# Redesigning an antibody Fv against the protease Prp

The target is the ribosomal processing cysteine protease Prp from Bacillota: MIQVTITYNNDKINSFKVTGHAGYAEQGEDIYCAGVSAITQTALIGLIKHLPVEPIYKIENGFLECNLPVNLVKEDIEKAQIILSTMELGLISLQDSYSDYVEVVIRRCNND

The starting antibody Fv: VH: EVKLVESEGGLVQPGSSMKFSCTASGFEDNTYWSAWVRQVPGKGLEWVANIFFVGGLTDYLDSLKSRFIISRDNAKNILYLQMSSLKSEDTATYYCARADSNNVLPYWGQGTTLTVSS VL: DIVMTQSQKFMSTSVGDRVSVTCKASQNVGDYVAWYQQKPGQSPKALIYSASNRASGVPDRFTGSGSGTDFTLTINNVQSEDLAYFCQQYMNRKMTFGGGTKLEIK

Modelled complex:
């Protein structure tokens, strides 16, 4: 099971995290790992390219975590939301096709 | 414990090419962006180029981008700077540097000196 | 490229003094500014990020301030080993440095 957690802060996507067993693949599981990885890493590339500073992220085998930079101005927050909402929709589409292997979890931040 | 080590510098003639490498060791997180920064003796710091871990995105000081290429080998944790059509004004100490999560450069090598002279 | 200007190349001071080093950006860089210290024969050391936040292990005698185009590094209780200071902007994946300000300790 690959899990993608998308965290909202005040109705805006603030972060996402990918966890699961990407370090050991069962037969047929490679395509779901590849799909999630392609969608989430494309979103990360978009954030790096289009935001004024690099987001805060960590990539390891079977793990990706990304948090938006603090103190973005309104225009840059809007760019980030376009990229991240598109990522979310792509992941939900993948979950709809492969519900036994991909789970998208939406979490609301408690104003930390 | 963390360490950045530049390859040996050298003396070259104008118009020559040179490649520096920088080997990183002891880092727990290798996903932060890296940069080359140079310094003419007795002068200030000049950013040369940077490269991001994801997507291979690169940026250069505008005056250098036609002659300098930054690259890296992520598996070996080695950063490179390929310099061509070298000029006397390229004479400097070259530092490799690595960013942290705050987008600042807390990690620097000891520097390696390039001399471009006839 | 965004130009970072440190108008004072040298500043004379004494141990224990309070000194302000200034830096001006050629365009608005928000708060995406860092400050570095360099001692002779050594690599630069990060002091400040995001205009005003101290990097890990940096004493509170170093204070950064400003936003937009005008930035200041304030150094309280100048030590005998405080030598050269550089501002740097890091907006939009380009990372340009100021020319540096060297403290000359009396």
């Amino acid at each position: 099971m690959i899990q993608v957690t998308i965290t909202y802060n005040n109705d805006k996507i603030n972060s996402f995290k990918v966890t699961g067993h990407a370090g050991y693949a069962e037969q047929g599981e490679d395509i779901y790992c590849a799909g999630v990885s392609a969608i989430t890493q494309t979103a990360l590339i978009g954030l790096i390219k289009h935001l004024p500073v690099e987001p805060i992220y960590k990539i390891e085998n079977g793990f990706l975590e990304c948090n938006l930079p603090v103190n973005l101005v309104k225009e840059d927050i809007e760019k980030a939301q376009i990229i991240l909402s598109t990522m979310e929709l792509g992941l939900i589409s993948l979950q709809d096709s492969y519900s036994d292997y991909v789970e998208v979890v939406i979490r609301r931040c408690n104003n930390d | 414990e963390v360490k950045l080590v530049e390859s040996e510098g050298g003396l070259v003639q104008p118009g020559s090419s040179m490649k520096f490498s920088c080997t990183a060791s002891g880092f727990e997180d290798n996903t932060y962006w890296s940069a080359w920064v140079r310094q003419v003796p007795g002068k200030g710091l000049e950013w040369v180029a940077n490269i991001f871990f994801v997507g291979g995105l690169t940026d250069y000081l505008d005056s250098l981008k036609s002659r300098f290429i930054i690259s890296r080998d992520n598996a070996k944790n080695i950063l490179y700077l390929q310099m061509s059509s070298l000029k006397s004004e390229d004479t400097a100490t070259y530092y490799c540097a690595r960013a942290d999560s705050n987008n600042v450069l807390p990690y620097w090598g000891q520097g390696t000196t390039l001399t471009v002279s006839s | 490229d965004i130009v970072m200007t440190q108008s004072q190349k040298f500043m004379s001071t004494s141990v224990g003094d309070r000194v302000s080093v200034t830096c001006k950006a050629s365009q608005n860089v928000g708060d995406y500014v860092a400050w570095y210290q360099q001692k002779p024969g050594q690599s630069p050391k990060a002091l400040i990020y995001s205009a005003s936040n101290r990097a890990s292990g940096v004493p509170d005698r170093f204070t950064g301030s400003g936003s937009g185009t005008d930035f200041t590094l304030t150094i309280n209780n100048v030590q005998s080993e405080d030598l050269a200071y550089f501002c740097q902007q890091y907006m939009n994946r380009k990372m340009t440095f100021g020319g540096g300000t060297k403290l000359e300790i009396k």

All structures and binding effects here are computed estimates that still need confirming by experiment.

## Round 1: H:Val54 and L:Arg93

The variant with glutamate in place of H:Val54 and alanine in place of L:Arg93, modelled with the target, is seemingly a far weaker binder. (H: and L: mark the binder's heavy and light chains, target residues have no prefix, and numbering is sequential along each chain.)

H:Val54 sits against Leu44, Ile45, Ile48 and Tyr57, while L:Arg93 touches Ile48 and hydrogen bonds to the Lys49 backbone. The variant cannot be placed reliably. A charge in that hydrophobic patch is plausibly costly, though losing the arginine may matter too.

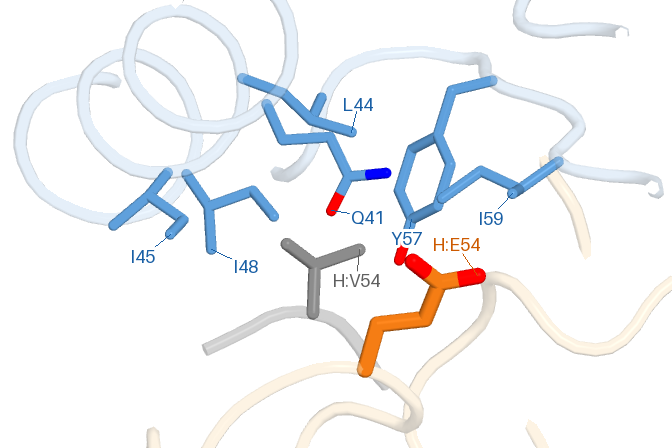
Glutamate (orange) in place of H:Val54 (gray), overlaid on the earlier pose, with target residues including Leu44, Ile45, Ile48 and Tyr57 in blue. Only one of the repeated predictions is pictured each time, with dashes for its possible hydrogen bonds; some don't hold up in repeat predictions, and the text doesn't count them.

## Round 2: H:Asn103 and L:Asn92

Proline in place of H:Asn103 and serine in place of L:Asn92: likely a much poorer binder than the running best, by prediction.

The asparagines hydrogen bond to the backbone of a target loop, at Glu54 and Pro52 respectively. No dependable complex emerges for the variant. Proline cannot donate a hydrogen bond and restricts loop shape, but either change could be responsible.

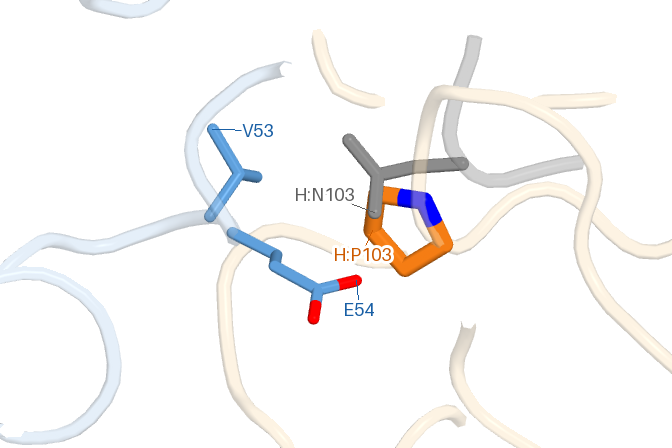
Proline in place of H:Asn103, overlaid on the earlier pose beside Val53 and Glu54.

## Round 3: H:Phe52 and L:Asn92

Were the binder to take on glutamine in place of H:Phe52 and tyrosine in place of L:Asn92, the predicted result would be improved binding. Both are carried forward.

H:Gln52 keeps the phenylalanine's contact with Ile48 but drops the one with Glu54. L:Tyr92 retains the backbone bond to Pro52, rests against Leu51 and Pro52, and hydrogen bonds to Asp76 and Lys79. Aromatic rings pair well with proline, which may contribute. Elsewhere, L:Arg93 gains a bond to the Ile48 backbone, and H:Thr31 stops packing against Tyr57.

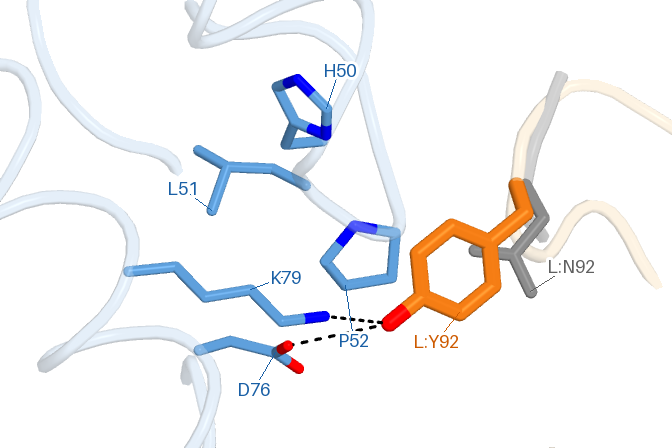
Tyrosine in place of L:Asn92, with Leu51, Pro52, Asp76 and Lys79.

## Round 4: L:Tyr92

Introducing valine in place of L:Tyr92 sharply decreases the computed affinity.

The variant has no trustworthy binding position. This lone change shows that the side chain matters here, even though the bond to Pro52 uses only backbone. Short, branched valine presumably cannot cover Leu51 and Pro52 as the ring does, and it has no polar tip.

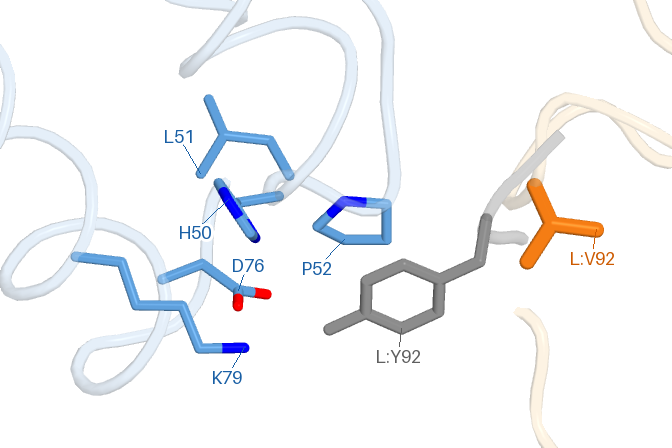
Valine in place of L:Tyr92, with Leu51, Pro52, Asp76 and Lys79.

## Round 5: L:Tyr32 and L:Tyr92

Threonine in place of L:Tyr32, together with isoleucine in place of L:Tyr92, appears to impair modelled binding severely.

The two tyrosines jointly cover Leu51, Pro52 and Val53. Smaller side chains probably leave much of this loop uncovered, although the new complex is too uncertain to inspect.

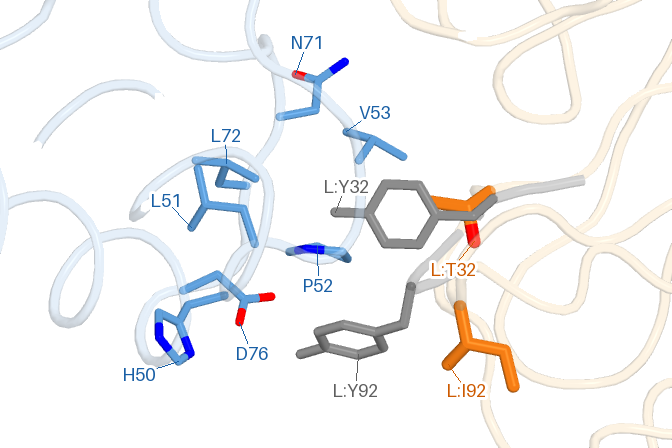
Threonine in place of L:Tyr32 and isoleucine in place of L:Tyr92, overlaid on the earlier pose near Leu51, Pro52 and Val53.

## Round 6: H:Asn103

The variant with arginine in place of H:Asn103, modelled in complex, is seemingly a stronger binder and becomes the running best.

By now the asparagine only grazes Val53 and Glu54. Arginine reaches from CDR-H3 to lie against both and hydrogen bond to the Glu54 backbone. Its length probably helps, as may its positive charge near glutamate. Meanwhile, H:Trp33 trades packing for a hydrogen bond with Glu54, H:Thr31 settles back against Tyr57, and H:Leu57 reaches Ile45.

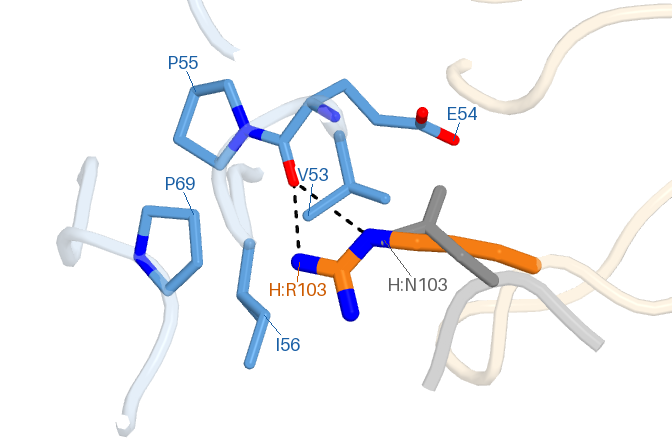
Arginine in place of H:Asn103, with Val53, Glu54 and Pro55.

## Round 7: H:Gln52 and L:Tyr92

Histidine in place of H:Gln52 and lysine in place of L:Tyr92: expected to bind far more poorly than the running best.

The glutamine touches Ile48, and the tyrosine lies on Leu51 and Pro52. Where their replacements would sit is unresolved. Flexible, charged lysine seems a poor substitute for a flat ring, but histidine's share is unknown.

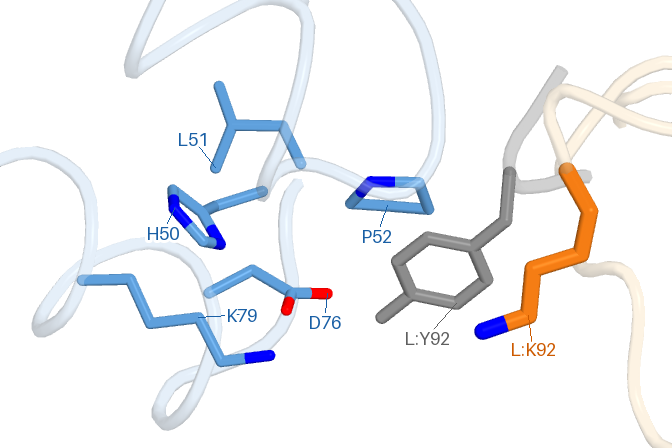
Lysine in place of L:Tyr92, overlaid on the earlier pose near Leu51, Pro52, Asp76 and Lys79.

## Round 8: H:Gln52 and H:Arg103

Were the binder to take on leucine in place of H:Gln52 and tryptophan in place of H:Arg103, the result would be a large loss of predicted binding.

Polar side chains touching Ile48, Val53 and Glu54 give way to hydrophobic ones, and no convincing arrangement results. The surroundings of acidic Glu54 may prefer polar partners.

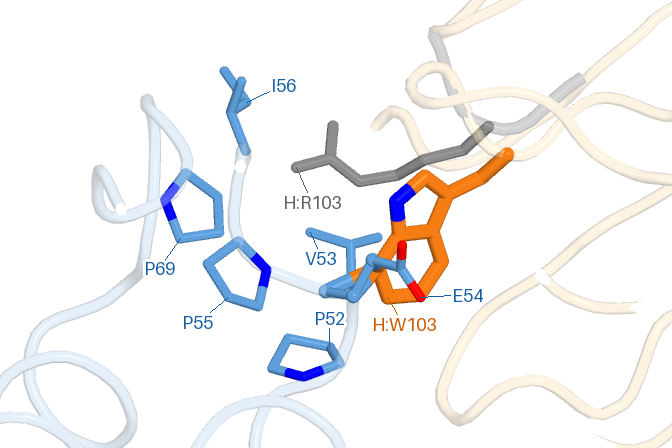
Tryptophan in place of H:Arg103, with Val53, Glu54 and Pro55.

## Round 9: H:Val54 and L:Tyr92

Introducing tryptophan in place of both H:Val54 and L:Tyr92 greatly decreases the predicted affinity.

Valine already fits against Leu44, Ile45 and Tyr57, and tyrosine against Leu51 and Pro52. Tryptophan may be too bulky at either site, but there is no reliable structure to check.

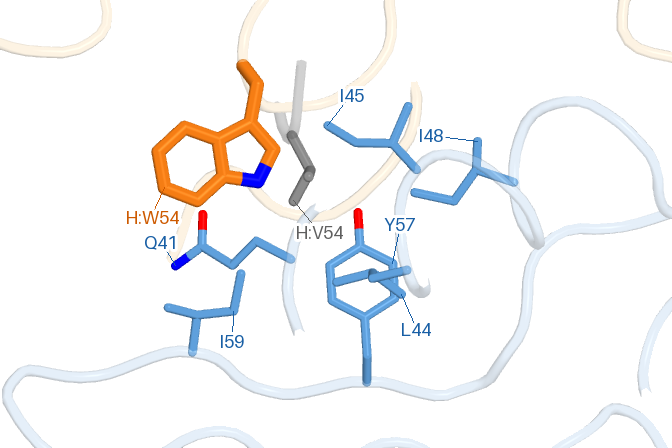
Tryptophan in place of H:Val54, overlaid on the earlier pose near Leu44, Ile45, Ile48 and Tyr57.

## Round 10: H:Trp33 and L:Gly30

Phenylalanine in place of H:Trp33, with tyrosine in place of L:Gly30, appears to improve computed binding. Both changes stay.

H:Phe33 packs against Glu54 where tryptophan made a hydrogen bond. L:Tyr30 reaches Val73, whereas glycine had no lasting contact. CDR-H1 also shifts its grip: H:Tyr32 now touches Glu54 and Tyr57 and bonds to the Tyr57 backbone, while H:Thr31 loses its bond to Tyr57 and its contact with Ile59. H:Leu57 lets go of Ile45. The gain could reflect the wider footprint, the rearrangement or both.

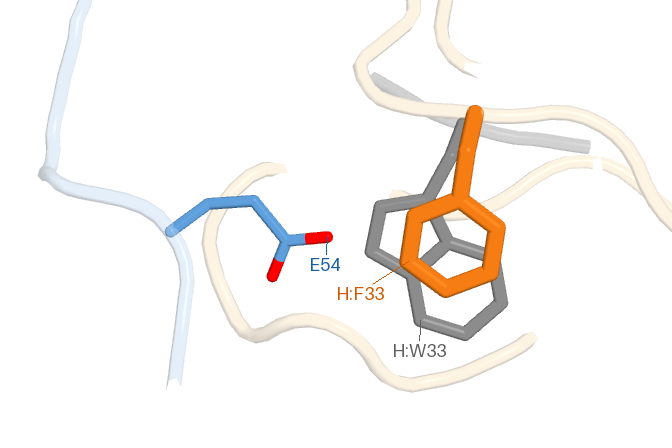
Phenylalanine in place of H:Trp33, beside Glu54.

## Round 11: H:Leu57 and H:Arg103

The variant with tyrosine in place of H:Leu57 and asparagine in place of H:Arg103 is, as modelled, seemingly a much weaker binder.

The direct contacts do not explain it: tyrosine still touches Lys49, and asparagine keeps arginine's contacts with Val53 and Glu54. H:Thr31 and L:Tyr92 even regain hydrogen bonds. However, H:Gln52 loses the packing and hydrogen bond it has by now formed with Glu54. That, or the missing positive charge, may be the cost.

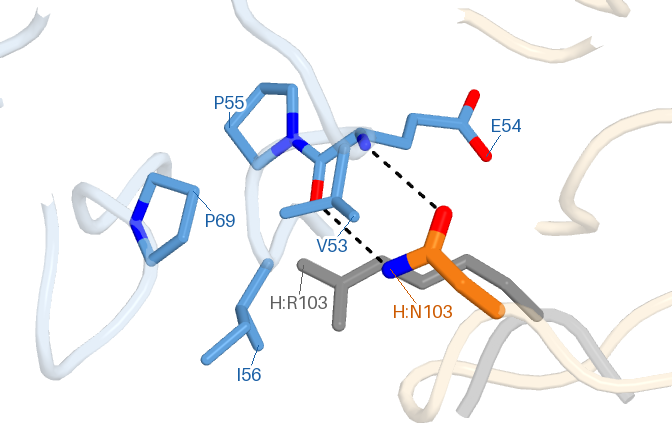
Asparagine in place of H:Arg103, with Val53, Glu54 and Pro55.

## Round 12: H:Arg103 and L:Tyr92

Leucine in place of H:Arg103 and isoleucine in place of L:Tyr92: a far poorer predicted binder than the running best.

The old residues hold the loop from Leu51 to Glu54, and without them the binding geometry is uncertain. Aliphatic side chains offer neither arginine's polar end nor tyrosine's ring, so hydrophobicity alone seems insufficient.

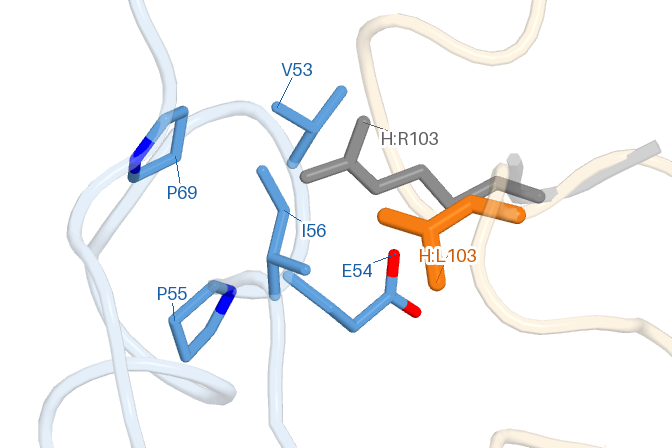
Leucine in place of H:Arg103, overlaid on the earlier pose near Val53 and Glu54.

## Round 13: H:Asp29 and H:Leu57

Were the binder to take on serine in place of H:Asp29 and isoleucine in place of H:Leu57, binding would be expected to improve. Both join the running best.

Leucine at this stage touches only Lys49, whereas isoleucine also meets Ile48, suggesting that its branching fits this helix better. Neither aspartate nor serine at H:29 makes a consistent target contact, so any effect there is probably indirect.

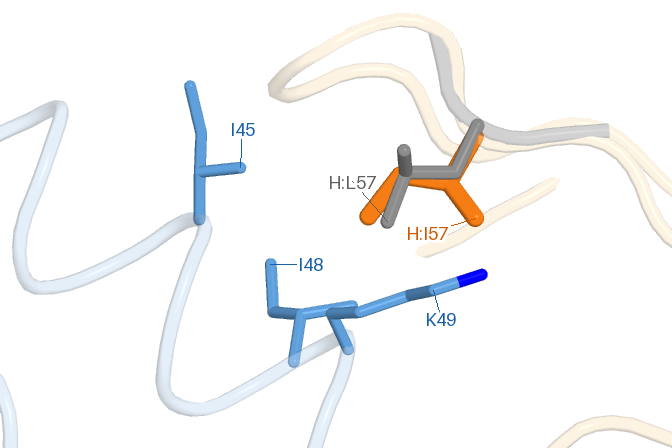
Isoleucine in place of H:Leu57, with Ile45, Ile48 and Lys49.

## Round 14: H:Gln52 and H:Arg103

Introducing phenylalanine in place of H:Gln52 and asparagine in place of H:Arg103, both starting residues, steeply decreases the computed affinity.

Phenylalanine touches Ile48 and Glu54 but cannot make glutamine's hydrogen bond to Glu54. Asparagine keeps the Val53 contact and the backbone bond, yet no longer packs against Glu54. H:Tyr32 loses its Glu54 contact and its bonds to Tyr57, although H:Thr31 and L:Tyr92 gain bonds. A looser hold on Glu54 is a plausible cause.

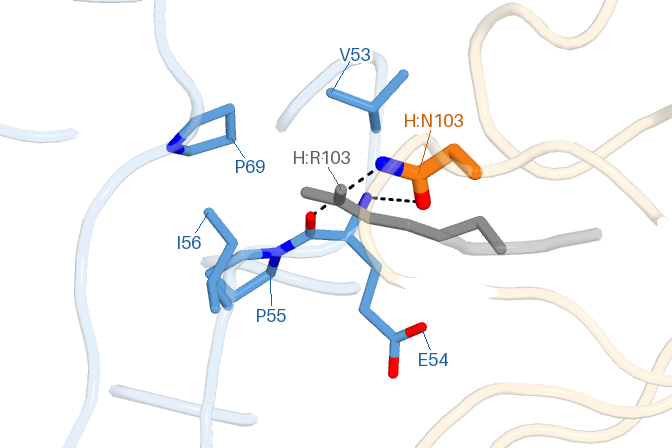
Asparagine in place of H:Arg103, beside Val53, Glu54 and Ile56.

## Round 15: H:Thr31 and H:Arg103

Glutamine in place of H:Thr31, with tyrosine in place of H:Arg103, appears to impair predicted binding badly.

Glutamine touches Lys58 instead of Tyr57. Tyrosine reproduces arginine's contacts with Val53 and Glu54 but lacks its charge, and H:Gln52 stops packing against Glu54. Any of these differences could contribute.

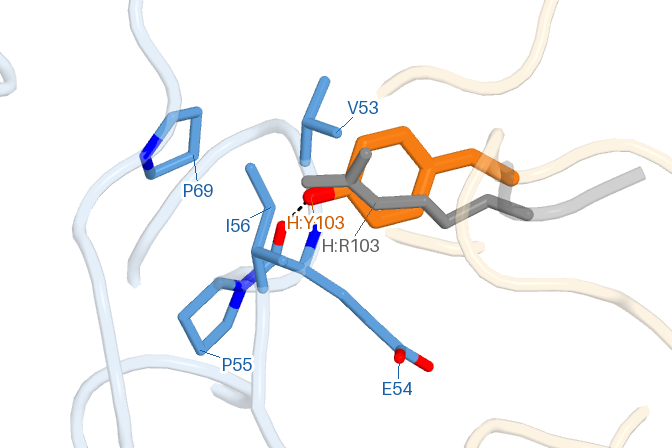
Tyrosine in place of H:Arg103, with Val53, Glu54 and Pro55.

## The final design

The overall best comes from round 13 and is predicted to bind far better than the start. It carries H:Ser29, H:Phe33, H:Gln52, H:Ile57, H:Arg103, L:Tyr30 and L:Tyr92.

Its sequence: VH: EVKLVESEGGLVQPGSSMKFSCTASGFESNTYFSAWVRQVPGKGLEWVANIQFVGGITDYLDSLKSRFIISRDNAKNILYLQMSSLKSEDTATYYCARADSNRVLPYWGQGTTLTVSS VL: DIVMTQSQKFMSTSVGDRVSVTCKASQNVYDYVAWYQQKPGQSPKALIYSASNRASGVPDRFTGSGSGTDFTLTINNVQSEDLAYFCQQYMYRKMTFGGGTKLEIK

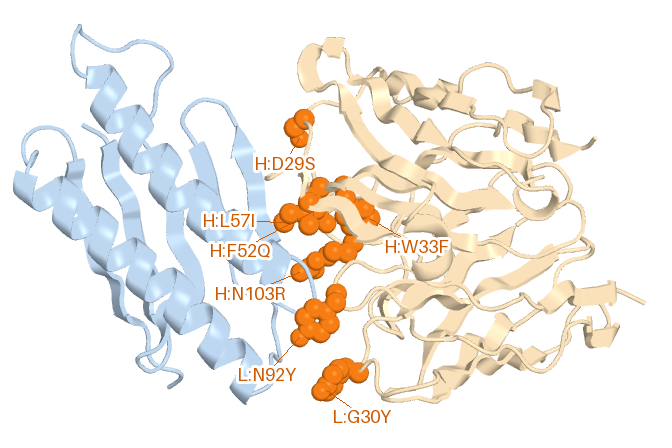
The final complex, with the target pale blue, the binder pale orange and side chains that differ from the start as orange spheres.

## What Prp wants from a binder

The predictions favor a close hold on the loop from Leu51 to Glu54. Its hydrophobic stretch suits tyrosines at L:32, L:90 and L:92, with another at L:30 reaching nearby Val73. Around Glu54, they favor long, positive H:Arg103 and hydrogen-bonding H:Gln52, flanked by aromatic H:Phe33 and H:Tyr32, which also grips the strand at Tyr57. Only H:Arg103 and L:Tyr92 are supported by changes made alone.

Along the helix from Leu44 to Lys49, the models favor compact, branched hydrophobic residues, H:Val54 and H:Ile57, with L:Arg93 bonding to the target's backbone.

They disfavor replacing L:Tyr92, putting a neutral residue at H:103, and adding charge or bulk at H:54, though most of these cautions rest on paired changes.